The target was a DUF4265 domain-containing protein from unclassified Roseateles.

Target sequence: MAVWQFDVQLFQVSLDVPLPSGTRGEAWRLLPARFGANVALVDGWIAFGDEAGNRVDLVELEHDECELHARFDARSSDLEDFVARVCELAIQLGCQFYCDELSETIAPVPAALKHALQRSVAWRYALDPGSFLSGL

Starting nanobody (VHH), numbered sequentially along the chain: EVQLVESGGGVVQPGGSLRLSCAASGSVFSDNIMAWYRQAPGKQRELVALIDSDGYTESADSVKGRFTISRVNAKDTVYLQMNSLRPEDTALYYCYMLQFEGSVLKQYWGQGTLVTVSS

Backbone model:
Amino acid sequence: MAVWQFDVQLFQVSLDVPLPSGTRGEAWRLLPARFGANVALVDGWIAFGDEAGNRVDLVELEHDECELHARFDARSSDLEDFVARVCELAIQLGCQFYCDELSETIAPVPAALKHALQRSVAWRYALDPGSFLSGL
Amino acid sequence: EVQLVESGGGVVQPGGSLRLSCAASGSVFSDNIMAWYRQAPGKQRELVALIDSDGYTESADSVKGRFTISRVNAKDTVYLQMNSLRPEDTALYYCYMLQFEGSVLKQYWGQGTLVTVSS
Repeated sequence: MAVWQFDVQLFQVSLDVPLPSGTRGEAWRLLPARFGANVALVDGWIAFGDEAGNRVDLVELEHDECELHARFDARSSDLEDFVARVCELAIQLGCQFYCDELSETIAPVPAALKHALQRSVAWRYALDPGSFLSGL
Repeated sequence: EVQLVESGGGVVQPGGSLRLSCAASGSVFSDNIMAWYRQAPGKQRELVALIDSDGYTESADSVKGRFTISRVNAKDTVYLQMNSLRPEDTALYYCYMLQFEGSVLKQYWGQGTLVTVSS
């Protein structure tokens, strides 16, 4: 994860429970439609959207289970639209978010996710890189 | 863990040029921030210039137009080209790297290389 990146995991029950096979099948339907082209980063790890920027990753696991991760590039100009699209995905899949950096669960509501993003290292760096480094 | 080793410091006349180099080794991830700081005698350490792995750069106002930061990602090496040097640029110059290791933000410092600008 780069300094300008903010990551959340989508989960239903708890972080220790992978998303079930029914959800994996629905993710394969929704991700191309909502986020566009995909690329395999490694076997079983597929990025949808901008590989170097805003994207949603599908991690395929055993027993047709999966994980979903959203990556935000705080330098991007389309952050508000991407926040909204990620929230729509989470709602459709019955998920909420977890941010490991903040150690927080985040509701699938654009205002809540944006508020978490604004408290991240990525946001503070992207806002003013020189001031961020000087204040460390 | 990461080790940073600076080189290229020395004594130069006002108006002269120097090029500092810093090689990073160890657990260097591809998406990091590298920077140069300096500390003059009796002053606080200050950020001189930064560069991210995508090539975005910033420089302190006091060195804009004179110093240029650059990097070669394949070598994990950052450079500081210092032109039109002034006596007030005399300082110990530190290489710096910032990266995430998992979810934890880690800072690394070099030992410094001395630049002296004197007639």

All structures and binding outcomes described here were predicted by a model rather than measured.

The first variant combined Leu50Met in CDR2 with Leu98Phe and Leu105Asp in CDR3. In the starting binder, Leu50 lay against target Pro129 and Leu133, Leu98 against target Val3 and Leu136, and Leu105 against target Val121. Predicted affinity fell sharply, and the starting design remained the current lead. The model could not place the variant with confidence. A carboxylate or extra bulk among these nonpolar contacts may have been costly, although the three effects could not be separated.

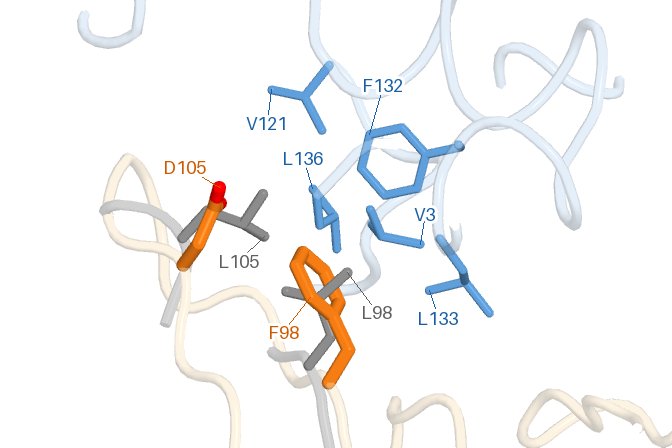
Leu98Phe and Leu105Asp are shown near target Val3, Val121 and Leu136, with old side chains gray, new ones orange and target residues blue. In every panel, a dashed line is a polar contact in that particular model; some don't hold up in repeat predictions, and the text doesn't count them.

Tyr96Trp enlarged an aromatic residue at the base of CDR3 that touched target Leu133. By the model, this variant was far less likely to bind. No reliable complex emerged, possibly because the larger indole did not fit the space occupied by tyrosine.

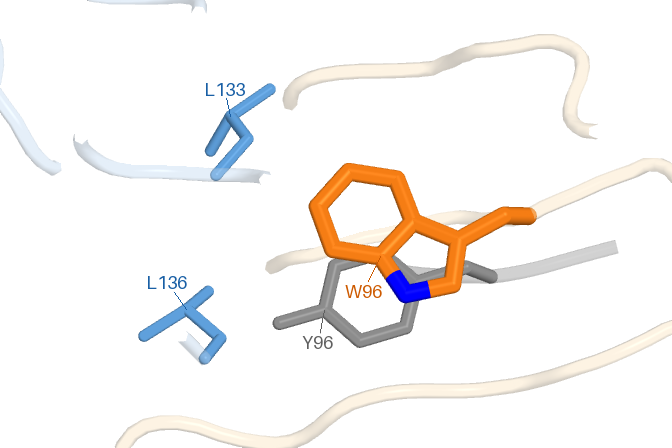
Tyr96Trp is shown beside target Leu133 and Leu136.

Asp31Phe and Ala35Pro in CDR1 were tested with Leu105Asn. Binder Asp31 had contacted target Ala2, Ala35 had grazed target Leu133, and Leu105 had met target Val121. The combination ranked far worse and yielded no dependable binding geometry. Proline may have disturbed the strand around position 35, and position 105 again lost its hydrophobic side chain, but neither cause was isolated.

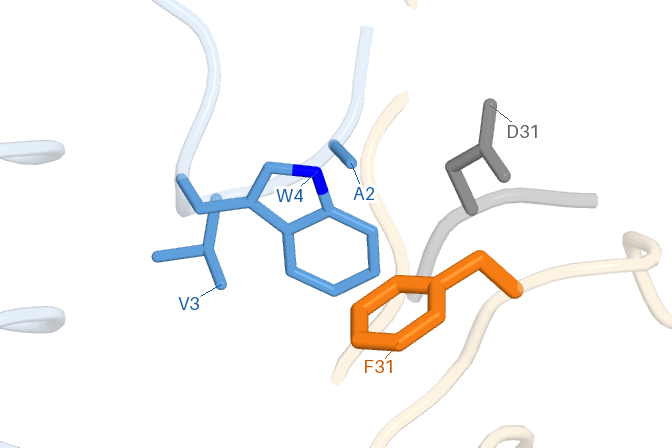
Asp31Phe is shown with target Ala2, Val3 and Trp4.

Glu58Asp shortened a CDR2 side chain that rested on target Pro129 and hydrogen-bonded to the backbone of Gly130, close to the like charge of target Asp128. The substitution was predicted to be deleterious. Aspartate kept the unfavorable neighbor but lost both useful contacts, suggesting that glutamate's extra methylene supplied the necessary reach.

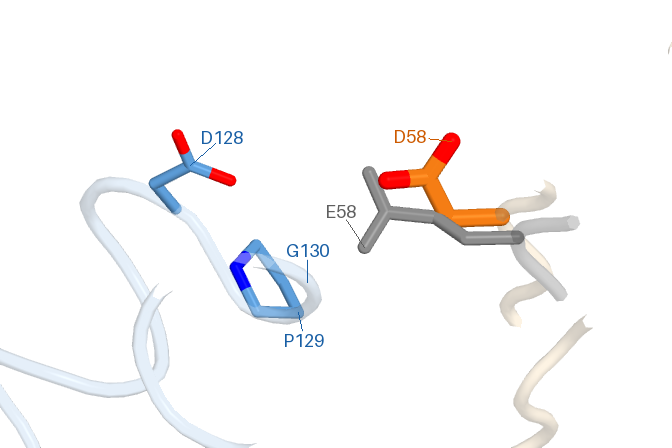
Glu58Asp is shown next to target Asp128, Pro129 and Gly130.

Ile33Leu in CDR1 was paired with Phe100Lys in CDR3. Binder Ile33 had touched target Val3, Tyr125 and Leu133, while Phe100 had covered target Met1, Ala2, Val3 and Val121. Predicted affinity fell. Leu33 no longer met Val3, and Lys100 retained only Met1. Binder Asp31 gained a hydrogen bond to the backbone of target Ala2, but framework Tyr37 lost its bond to the backbone of target Leu133, and packing around target Pro129 and Gly130 thinned. The pair appeared to loosen the interface in this background.

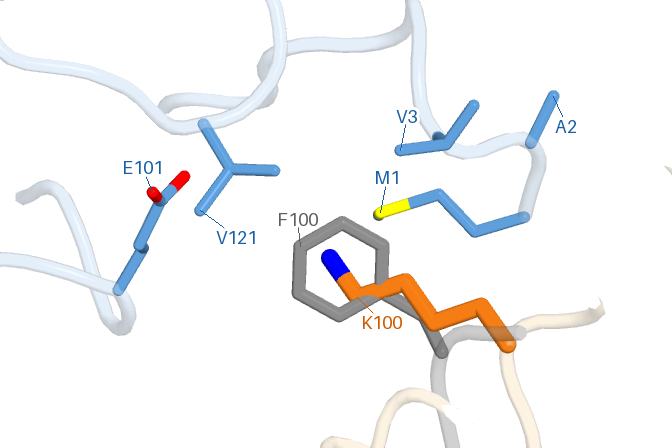
Phe100Lys is shown among target Met1, Ala2, Val3, Glu101 and Val121.

Tyr56Leu and Glu58Thr replaced two CDR2 residues that leaned on target Pro129, the glutamate also bonding to target Gly130. The variant ranked about level with the current lead and was not adopted. Leu56 contacted target Arg75, Thr58 only brushed Pro129, and binder Tyr37 and Ser103 lost their hydrogen bonds to the target. Relief of the repulsion from target Asp128 may have offset these losses.

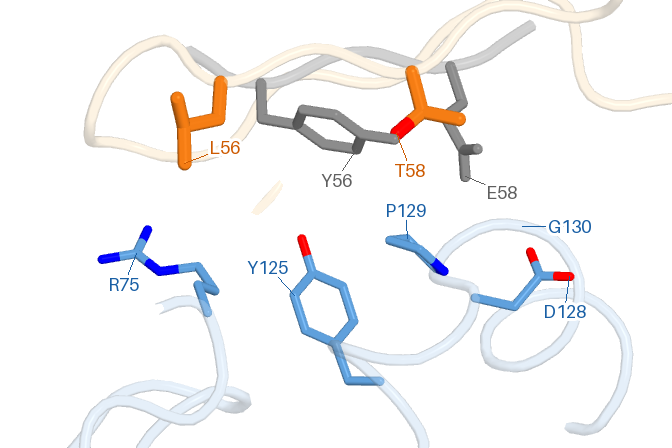
Tyr56Leu and Glu58Thr are shown with target Arg75, Asp128, Pro129 and Gly130.

Asp31Leu placed a hydrophobic residue where the binder touched target Ala2. The model judged it less likely to bind. Leucine kept that contact and added one with target Trp4, so the contacts did not explain the decline.

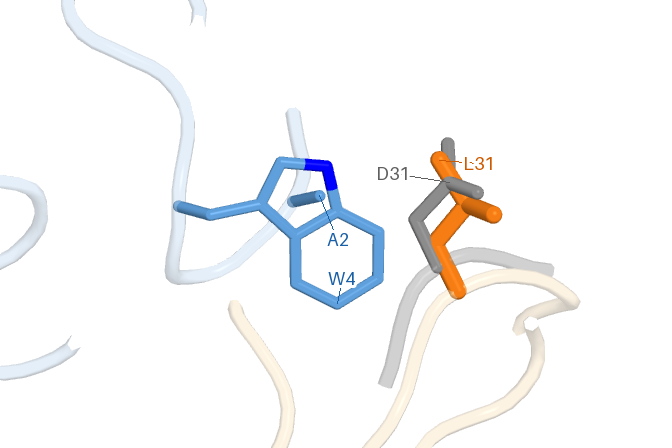
Asp31Leu is shown beside target Ala2 and Trp4.

Ile33Leu was next combined with Phe100Gln, altering the binder residues that shared target Val3 and reached target Tyr125 and Met1, respectively. Predicted affinity dropped steeply, and the starting design stayed in place. No trustworthy pose was obtained. Because this variant differed from the earlier Ile33Leu pair only at position 100, glutamine seemed less suitable there than lysine, perhaps because it offered neither much hydrophobic surface nor a positive charge.

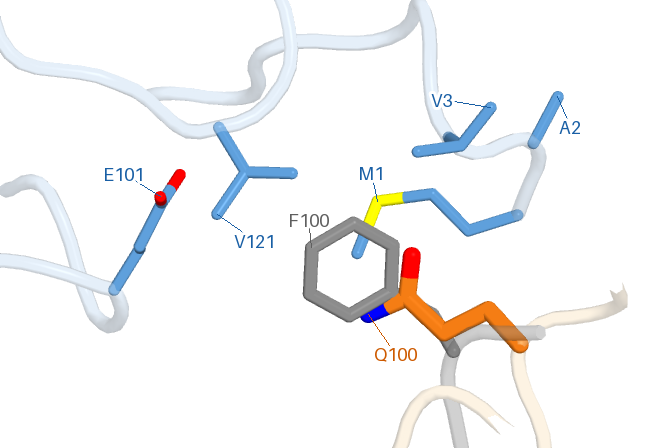
Phe100Gln is shown among target Met1, Ala2, Val3 and Val121.

Ser30Arg changed a CDR1 residue with no persistent target contact, and the accompanying Phe100Leu replaced the ring lying across the target's first three residues and Val121. The pair was predicted to be beneficial and became the current lead. Arg30 found no stable partner, while Leu100 kept target Met1 and Ala2. Binder Leu105 gained contact with target Val3, and Ser103 lost its hydrogen bond to target Asp100. These shifts did not clearly account for the gain, though they suggested that the aromatic ring was dispensable.

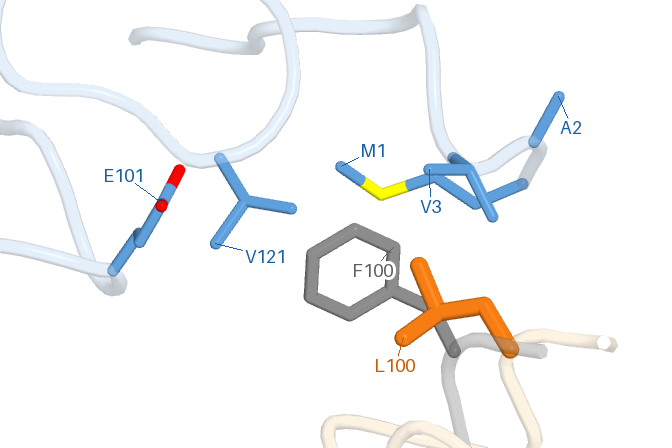
Phe100Leu is shown with target Met1, Ala2, Val3 and Val121.

On that background, Phe29Pro, Leu100Lys and Glu101Asp were introduced together. Of these binder residues, only Leu100 had consistently touched the target, at Met1 and Ala2. Predicted affinity rose, and all three substitutions were carried forward. Lys100 lay against target Met1 and Val121, made a main-chain hydrogen bond with Met1, bonded to the backbone of target Gln5 and formed a salt bridge with target Glu101. Binder Arg30 now paired with target Glu51 and Asp31 bonded to target Gln5, although Ile33 lost target Val3. Pro29 and Asp101 made no lasting contacts but may have reshaped the binder's loops, which could explain why lysine engaged more fully than before.

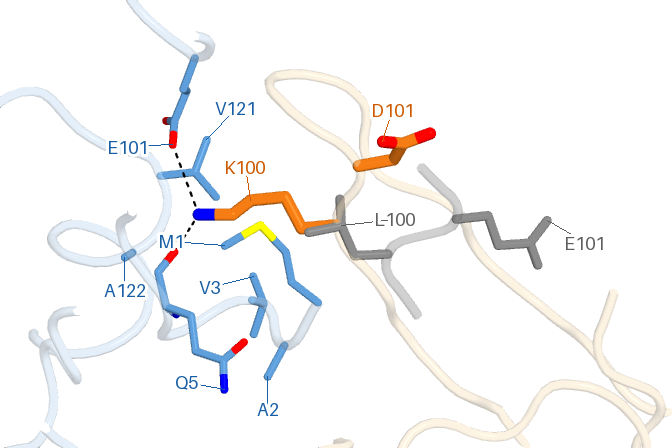
Binder Leu100Lys and Glu101Asp are shown with target Met1, Gln5, Glu101 and Val121.

Asp54Thr was then tested with Gly102Glu. Binder Asp54 had formed a salt bridge with target Arg75 while lying near target Asp73, and Gly102 had skimmed target Asp100 and Glu101. The variant ranked worse than the current lead. Thr54 touched target Trp4 in place of the salt bridge, Glu102 had no steady partner, and the recently gained bonds from binder Arg30, Asp31 and the Lys100 main chain disappeared. Either losing the charge pair or adding an acid near an acidic patch could have been responsible.

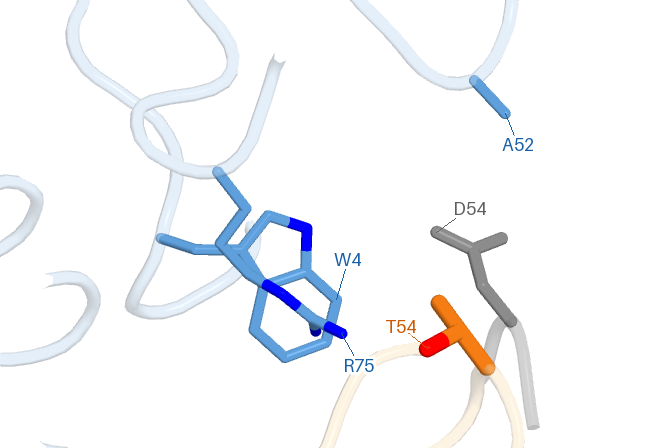
Asp54Thr is shown near target Trp4, Ala52 and Arg75.

Ile33Leu was examined alone, at a point when the isoleucine touched target Tyr125 and Leu133. By the model, the variant was more likely to bind, and it became the current lead. Leucine kept both contacts and recovered target Val3, while binder Leu105 gained target Leu136. Its different branching probably suited this hydrophobic patch. The earlier setbacks involving Leu33 may therefore have reflected the partner substitutions or the different background.

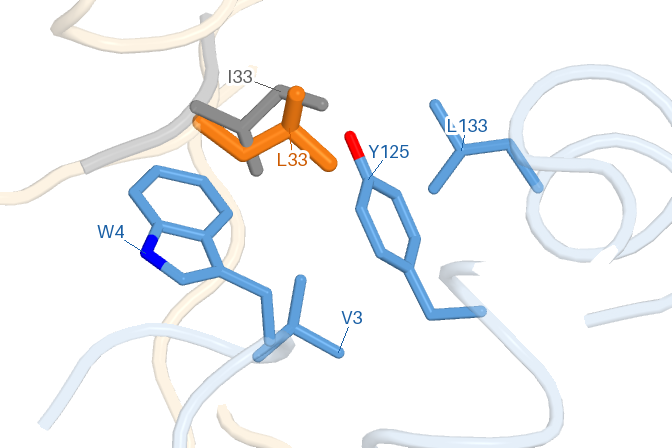
Ile33Leu is shown among target Val3, Trp4, Tyr125 and Leu133.

The reversion Leu33Ile was combined with Leu105Arg. Binder Leu33 had contacted target Val3, Tyr125 and Leu133, and Leu105 had sat against target Phe132 and Leu136. The pair was predicted to be strongly deleterious, and the model settled on no credible complex. Since the reversion alone merely restored the previous lead, the collapse pointed to Arg105, whose charge was probably ill suited to this nonpolar surface.

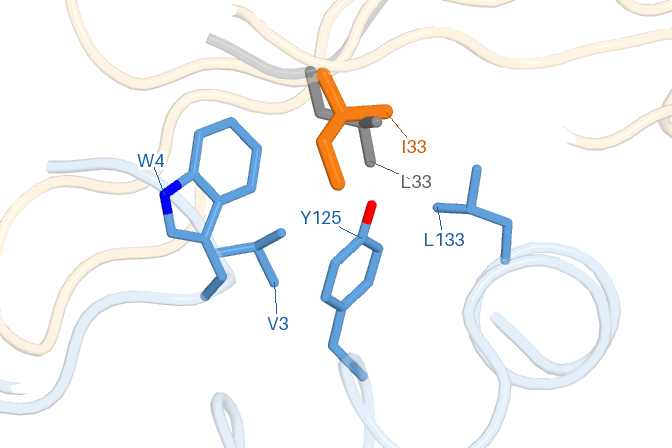
Leu33Ile is shown superimposed on the earlier design's pose, with target Val3, Trp4, Tyr125 and Leu133.

Another variant carried Arg30Ile, Leu33Val and Asp52Ser. Binder Arg30 and Asp52 had formed salt bridges with target Glu51 and Arg75, respectively, and Leu33 had filled the patch around target Tyr125. Predicted affinity declined. Ile30 had no regular contact, Val33 scarcely reached its neighbors, and Ser52 stayed against target Trp4 but offered Arg75 only a hydrogen bond. Weaker electrostatics and looser packing were both plausible causes.

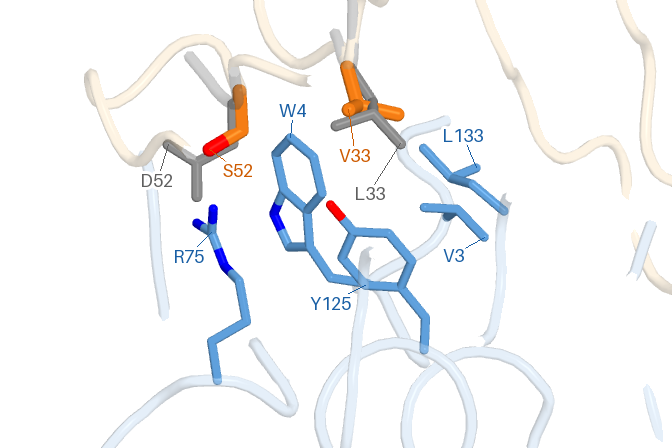
Leu33Val and Asp52Ser are shown with target Val3, Trp4, Arg75, Tyr125 and Leu133.

Lys100Tyr replaced the residue that linked target Met1, Gln5, Glu101 and Val121. It ranked worse than the current lead. Tyrosine lay against target Val3 and Val121 and hydrogen-bonded to target Glu101, but the salt bridge and the bonds to Met1 and Gln5 were gone. Binder Leu33 also lost Val3, suggesting that the rigid ring displaced neighboring packing.

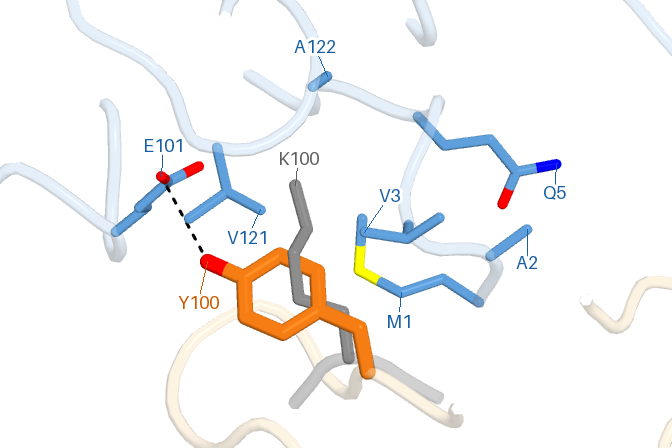
Lys100Tyr is shown among target Met1, Val3, Gln5, Glu101 and Val121.

Lys100Leu exchanged the same lysine, with its polar links to target Gln5 and Glu101, for an aliphatic residue. The substitution was predicted to be neutral, and lysine was retained. Leucine lost those links but preserved the main-chain bond to target Met1 and the packing against Met1 and Val121. These shared contacts therefore seemed more important than the charge, and lysine alone was unlikely to explain the earlier gain from three substitutions.

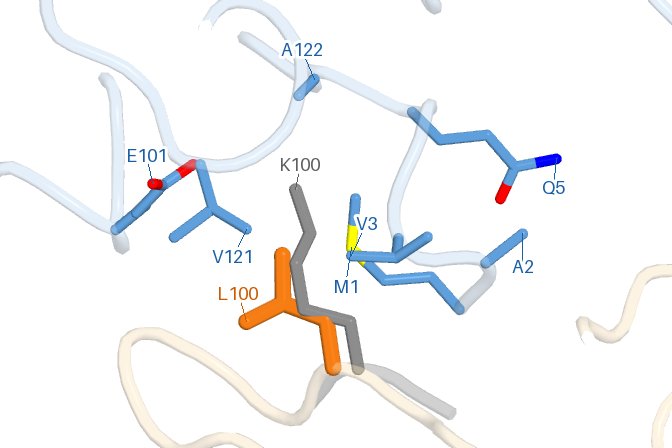
Lys100Leu is shown with target Met1, Gln5, Glu101 and Val121.

Asp52Gly removed a CDR2 side chain that rested on target Trp4 and paired with target Arg75. The model rated the variant less likely to bind. Glycine hardly reached Trp4 and made no salt bridge. These losses, perhaps with added loop flexibility, apparently outweighed a new contact between binder Tyr56 and target Pro129 and eased repulsion between binder Asp54 and target Asp73.

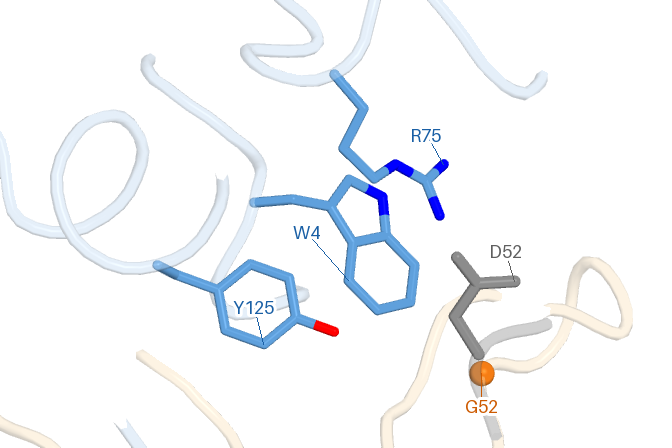
Asp52Gly is shown beside target Trp4, Arg75 and Tyr125.

The best design overall was the lead established by the single Ile33Leu substitution. It carried Phe29Pro, Ser30Arg, Ile33Leu, Phe100Lys and Glu101Asp, ranked far better than the starting nanobody and had a confidently predicted interface.

Final sequence: EVQLVESGGGVVQPGGSLRLSCAASGSVPRDNLMAWYRQAPGKQRELVALIDSDGYTESADSVKGRFTISRVNAKDTVYLQMNSLRPEDTALYYCYMLQKDGSVLKQYWGQGTLVTVSS

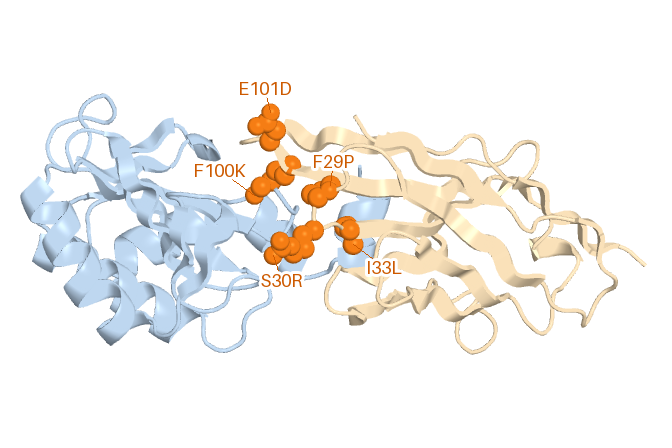
The final complex is shown with the target pale blue, the binder pale orange and the side chains that differ from the start as orange spheres.

Taken together, the predictions favored a binder that covered target Val3, Tyr125, Pro129, Phe132, Leu133 and Leu136 with medium-sized aliphatic side chains. Leucines at binder positions 33, 47, 50, 98 and 105 supplied this surface, with Tyr37 bonding to the adjacent target backbone. Position 100 was best served by lysine or leucine lying against target Met1 and Val121, with its main chain bonded to Met1. Around this core, the model favored acids at binder positions 52 and 54 facing target Arg75, most clearly at 52, and glutamate over aspartate at 58. Binder Arg30 and Asp31 added polar links to target Glu51 and Gln5, although the contributions of Arg30, Pro29 and Asp101 were never isolated.

The predictions disfavored tryptophan at binder position 96, tyrosine or glutamine at 100, leucine at 31 and loss of the carboxylate at 52. Every variant with a polar or charged residue at 105 ranked far worse, so the model's preference there appeared to be a hydrophobic side chain.